The target is a nuclear transport factor 2 family protein from Alteromonadaceae.

Target sequence: MLRKSLLFIFMVFATTAFAHGFKSPEAAIESYITAVKTGSGKHIEMAFAESASIQYYDEQGEYKVYSRDSFAKLVNSGNEWDANIEITSLRKTGNAANATVEFTWGSENQKGYVDYLNLIYDGKSWHISDKVAQFVPRK

Starting minibinder sequence: NDDEGLSPEEKAEKRDRKARWAAFQKELLAVVNKQRRHVATGDPSLKLDEDEYHLLDFALFNPWEFPDNPDIQAALAALRAQ

A model of the two together, with the target as the first chain:
Amino acid sequence: MLRKSLLFIFMVFATTAFAHGFKSPEAAIESYITAVKTGSGKHIEMAFAESASIQYYDEQGEYKVYSRDSFAKLVNSGNEWDANIEITSLRKTGNAANATVEFTWGSENQKGYVDYLNLIYDGKSWHISDKVAQFVPRK
Amino acid sequence: NDDEGLSPEEKAEKRDRKARWAAFQKELLAVVNKQRRHVATGDPSLKLDEDEYHLLDFALFNPWEFPDNPDIQAALAALRAQ
Repeated sequence: MLRKSLLFIFMVFATTAFAHGFKSPEAAIESYITAVKTGSGKHIEMAFAESASIQYYDEQGEYKVYSRDSFAKLVNSGNEWDANIEITSLRKTGNAANATVEFTWGSENQKGYVDYLNLIYDGKSWHISDKVAQFVPRK
Repeated sequence: NDDEGLSPEEKAEKRDRKARWAAFQKELLAVVNKQRRHVATGDPSLKLDEDEYHLLDFALFNPWEFPDNPDIQAALAALRAQ
């Protein structure tokens, strides 16, 4: 009884943290990382501000622009993506932050992205206000 | 044996993810085939809407190869040849 309640509470804690917003810029970025690694549009909607813009140059050098909602729909595939994703820098000043997130994947680690993220705390939750990124071939 | 030790909740999440992946691939195949018909016929009623365009564009130019779906692989190859 208590053991099942503890497991349920653990799952509720994860859901509750989701519902109550992120307490750090790192937590918002981890939601984004979870989203792309597990194909979860819900985690995109949690991580990004409603008005957020996602912009990048892809592997073919083409410029892409997505709203949060369009990006969430695309990510909501359920695909398990085996990528190495690291926050390589983060600077926080009060209620504002920026971060660099680096992606590496492929059977020879030959593919990657560098993301530049801006984040804001809105009084309730940290979220990503915009993403700009560039595909980067790795060695 | 990857399922060994998973809680009922973790198994449910795994089933949900697999169902979303199957549904995504089904939707993508339909969109790819709609675009193939649009290119072949010029029929304006087959023009992709914004969500369909983003789905197709993401699949064409992102890292997914769809190893479990030879129909998608074939449809994308045919579209690229058009």

All structures and outcomes described here are computed predictions, untested by experiment.

## Step 1: W21S

Replacing W21 in the binder's first helix with serine leaves predicted binding about the same. Serine gives up tryptophan's packing against target S77 and N79, but still touches G78 and keeps the backbone hydrogen bond to S77, which may explain the tolerance. The starting design is retained.

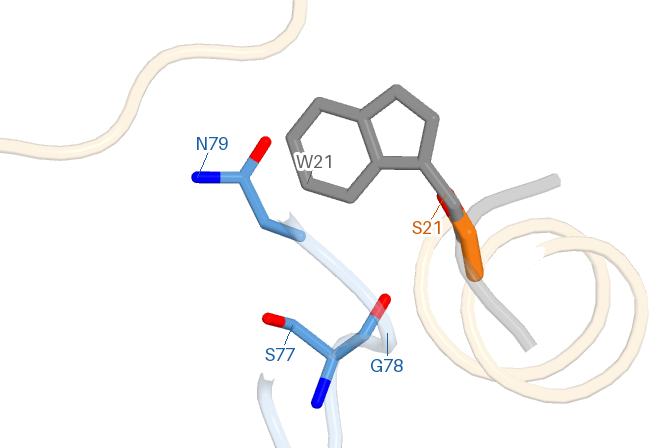
W21S beside target S77, G78 and N79, with the old side chain gray, the new one orange and target residues blue. Throughout, dashed lines are the polar contacts of just the one model drawn; the text goes by what most predictions agree on, which may be fewer bonds.

## Step 2: F58N

F58N, in the second helix, is predicted to bind better. Both side chains rest against target L74. Binder R20 gains a hydrogen bond to the backbone of target N76, so the benefit may be indirect. This variant becomes the best design so far.

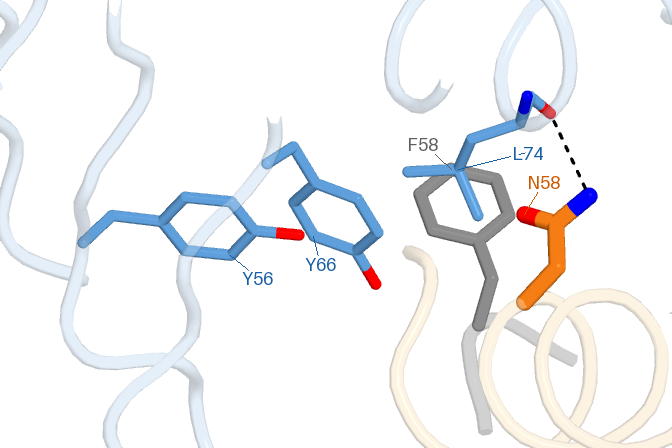
F58N with target Y56, Y66 and L74.

## Step 3: E13G

The first-helix replacement E13G is strongly disfavored by the calculation and is dropped. The binder can no longer be placed reliably. Its glutamate only grazes target M11, so contacts explain little; glycine's flexibility may destabilize the helix.

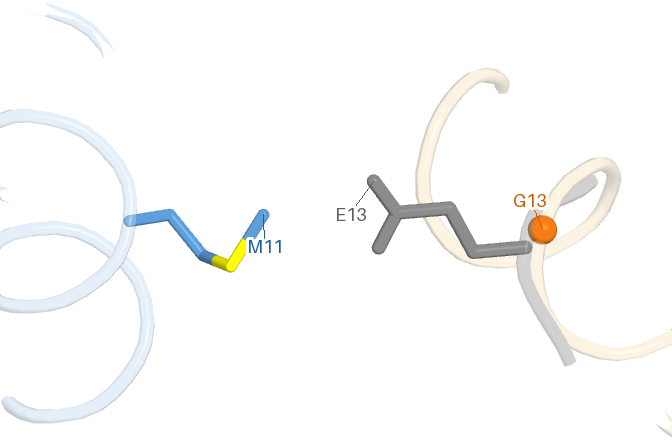
E13G overlaid on the earlier pose, with target M11.

## Step 4: Y53D, L55M and N58F

With Y53D, L55M and N58F in the second helix, the modelled interface improves greatly. Binder Y53 has no stable partner, whereas D53 forms a salt bridge with target K64 and a hydrogen bond with Y66. Binder M55 brushes target L74, and the restored F58 lies against target L74 and W81. The binder shifts, bringing its E50 to target Y66 and S67. The new polar pairs plausibly help, but no replacement can be credited separately. All three are carried forward.

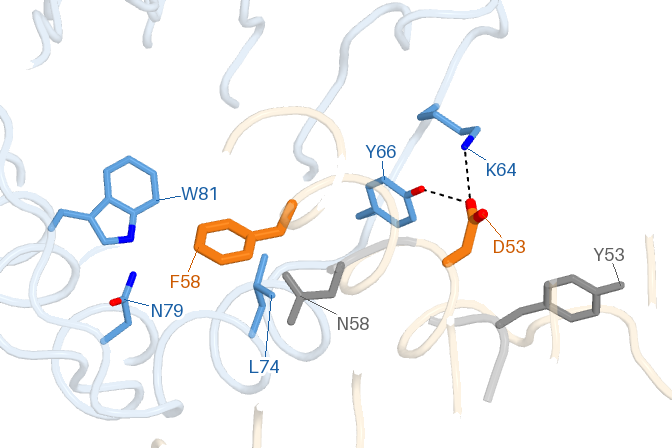
N58F and Y53D with target K64, Y66, L74, N79 and W81.

## Step 5: R20A, E27P and E65D

Combining R20A and E27P in the first helix with E65D in a loop is predicted to bind far more weakly. No dependable placement emerges. Alanine cannot make arginine's hydrogen bonds to target G39 and N76, proline tends to break helices, and the shorter aspartate may not reach glutamate's partners, target N79 and W105. Any of these could be responsible, and none is kept.

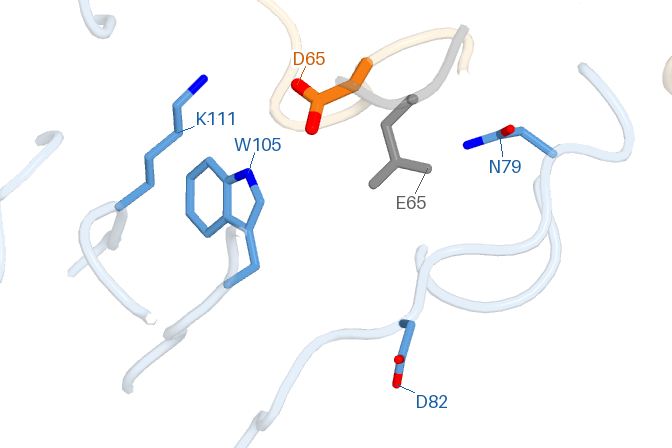
E65D with target N79, D82, W105 and K111.

## Step 6: W21R, H54M and F61A

The helical replacements W21R, H54M and F61A together tie with the best design so far by the score. Binder R21 keeps the backbone bond to target S77, and M54 spreads across target I54, Y66, S70, F71 and L74. Binder F61 contacts target Y56, D58, E59, Y113 and F135, of which alanine retains only F135. Gains and losses may cancel, and the set is not adopted.

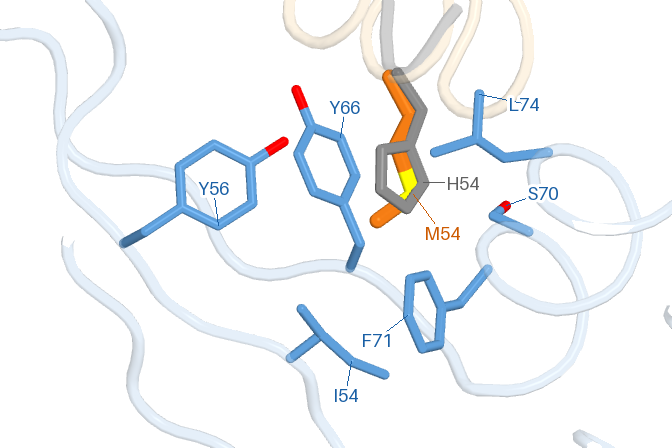
H54M with target I54, Y56, Y66, S70, F71 and L74.

## Step 7: W64L

The modelled interface deteriorates sharply with the loop replacement W64L. Tryptophan lies against target W105 and K111, whereas leucine meets target N79. The binder shifts, recovering some of its starting contacts while its E50 leaves target Y66 and S67. This suggests that the loop helps set the orientation. W64 stays.

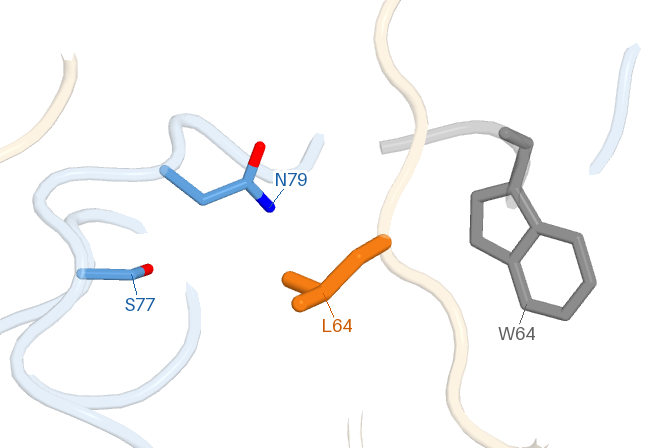
W64L with target S77 and N79, the old binder overlaid on the new pose.

## Step 8: R17L, E50D and L60A

R17L in the first helix, with E50D and L60A in the second, is far inferior by the score and is discarded. The binder's position becomes uncertain. Leucine cannot form arginine's salt bridge to target E80, and aspartate may be too short for glutamate's hydrogen bonds to target S67. Binder L60 only skims target E59, but the effects cannot be separated.

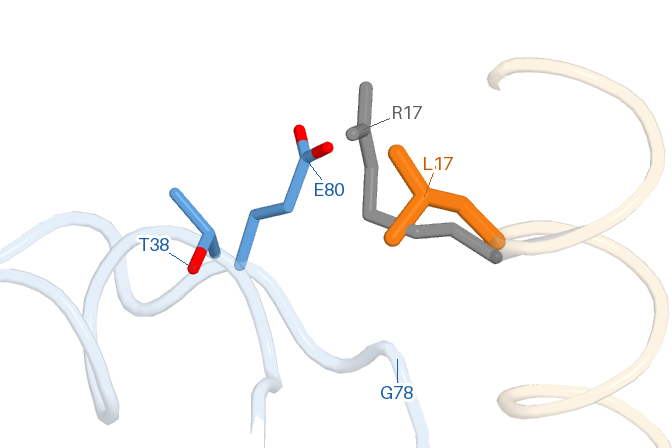
R17L overlaid on the earlier pose, with target T38, G78 and E80.

## Step 9: R20H

R20H, in the first helix, is predicted to bind much worse. Histidine keeps the hydrogen bond to the backbone of target N76 but loses those to its side chain and to the target G39 backbone. The binder moves, and its E50 again leaves target Y66 and S67. Arginine's reach and multiple donor groups probably matter here, and it is retained.

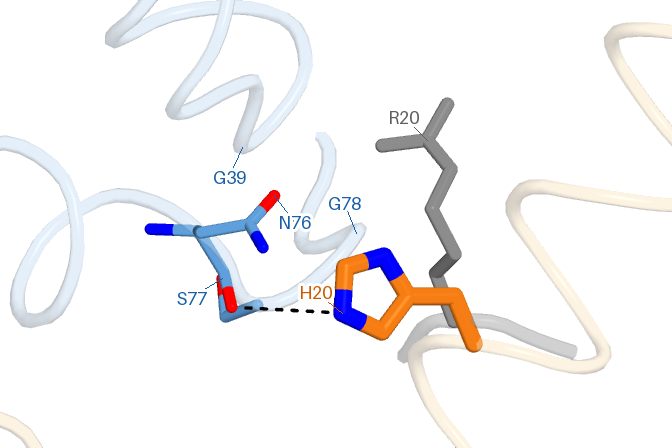
R20H with target G39, N76, S77 and G78.

## Step 10: E65T

The calculation strongly disfavors E65T in the loop. Glutamate forms hydrogen bonds with target N79 and W105, whereas threonine scarcely reaches N79. The pose changes, separating binder F24 from target L74. A short, neutral side chain seems unable to hold the loop in place, and E65 is kept.

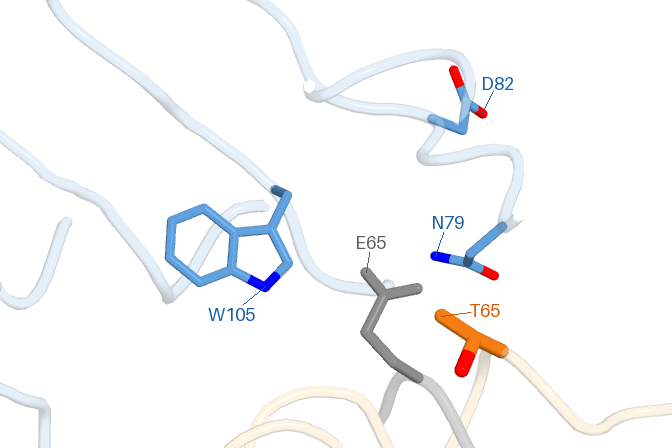
E65T with target N79, D82 and W105.

## Step 11: W64E

The loop variant W64E is predicted to bind more tightly and becomes the best design so far. Glutamate loses tryptophan's contact with target W105 but stays against target K111 and adds a salt bridge to it. The backbone of binder F61 also gains a hydrogen bond to that lysine. Taken with W64L, this suggests that an aromatic ring is dispensable when a complementary charge replaces it.

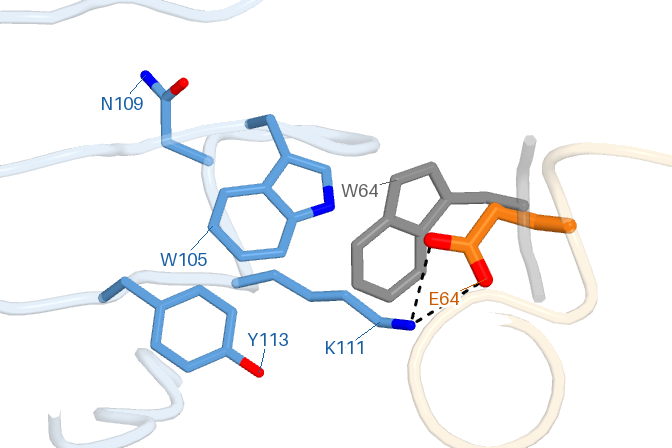
W64E with target W105, N109, K111 and Y113.

## Step 12: F24L

F24L, in the first helix, is inferior by the score. Phenylalanine spans target L74 and S77, while leucine reaches only S77, and binder D57 loses its salt bridge to target K64. The larger ring probably fills this space better, and it stays.

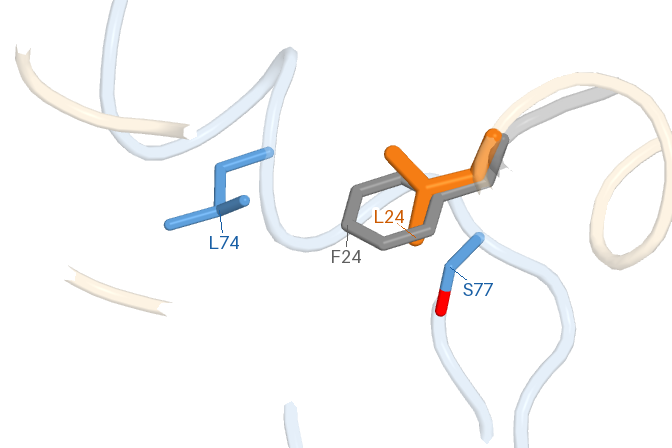
F24L with target L74 and S77.

## Step 13: E27I

With E27I in the first helix, the design is predicted to bind far more weakly. The calculation finds no reliable arrangement for the complex. Glutamate makes only marginal contact with target K73, so the contacts do not explain so large a loss. The replacement is dropped.

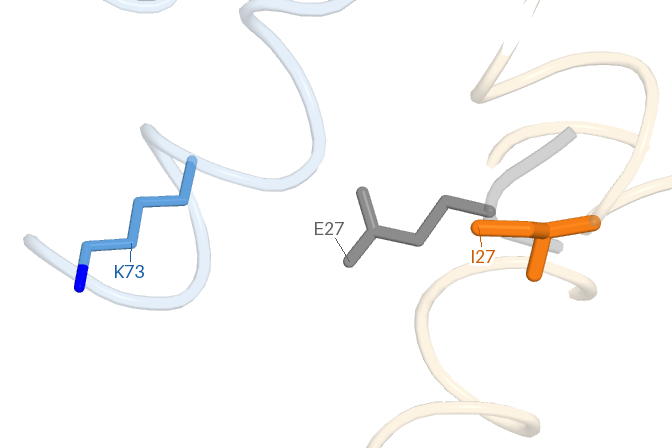
E27I overlaid on the earlier pose, with target K73.

## Step 14: H54M

On its own, H54M in the second helix is favored by the calculation and is carried forward. Methionine keeps histidine's contacts with target Y66, F71 and L74 and lies against S70 without a hydrogen bond; binder E50 now bonds to that serine. A flexible, nonpolar side chain appears to suit this largely hydrophobic patch, a benefit that the accompanying replacements may mask in step 6.

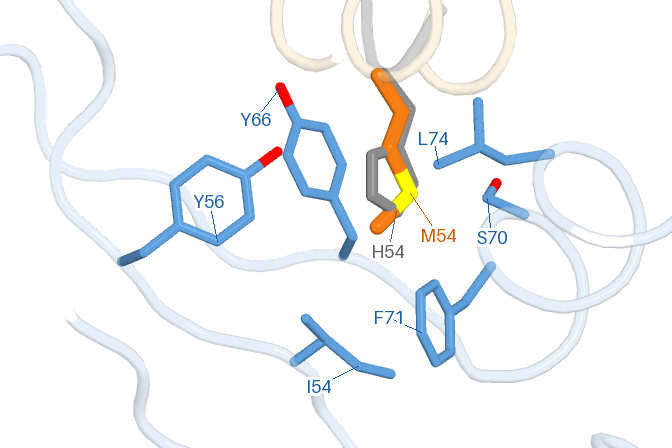
H54M among target I54, Y56, Y66, S70, F71 and L74.

## Step 15: R80K

Predicted binding is essentially unchanged by R80K in the third helix. Arginine's salt bridge with target E59 gives way to a glancing contact, while binder F61 gains contact with target Y113. The bridge may contribute little, but R80 remains.

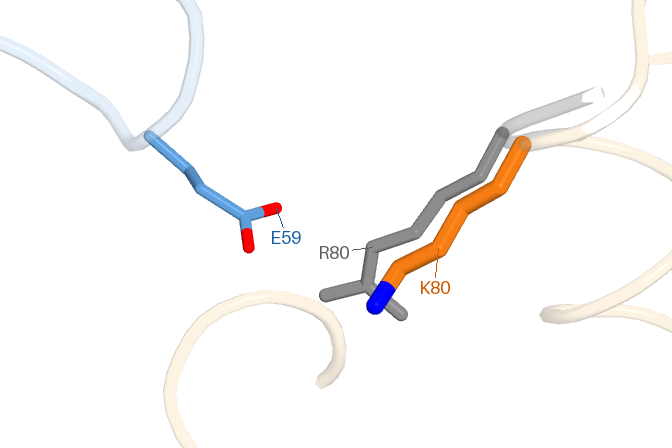
R80K with target E59.

## Step 16: E64D

The loop replacement E64D is neither favored nor disfavored by the calculation. Aspartate only grazes target R138, and both the salt bridge and binder F61's backbone bond to target K111 disappear. Those specific bonds therefore seem dispensable, and negative charge near this basic patch may suffice. E64 is retained.

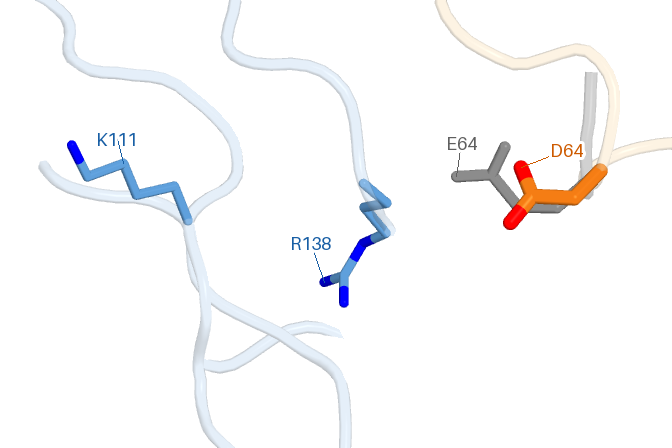
E64D with target K111 and R138.

## The final design and the target's preferences

The best design overall differs from the start by Y53D, H54M, L55M and W64E. It is predicted to bind far better, and its interface is modelled with confidence.

Final sequence: NDDEGLSPEEKAEKRDRKARWAAFQKELLAVVNKQRRHVATGDPSLKLDEDEDMMLDFALFNPEEFPDNPDIQAALAALRAQ

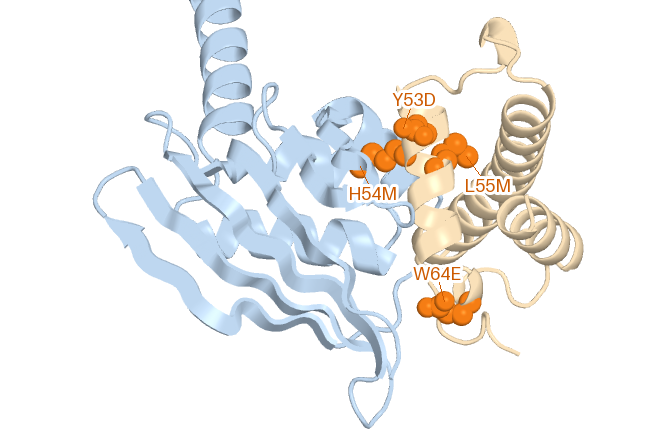
The final complex, with the target pale blue, the binder pale orange and side chains that differ from the start as orange spheres.

The predictions favor a nonpolar center, with binder F24, M54 and F58 gathered around target L74. Phenylalanine is preferred to leucine at 24 and methionine to histidine at 54. The preference at 58 is unsettled, since asparagine fares better in the starting pose.

Around this center, the predictions favor complementary charges and hydrogen bonds. The clearest cases are a long arginine at binder position 20 for target G39 and N76, glutamate at 65 for target N79, and an acidic residue at 64 near target K111. Binder R17, E50 and D53 pair with target E80, S67 and K64 respectively, though their support comes only from combined replacements. Binder positions 21 and 80 tolerate the changes tried.

The calculation argues against histidine at 20, leucine at 64 and threonine at 65. It also disfavors glycine at 13 and isoleucine at 27, so a binder position with little target contact is not necessarily free to vary.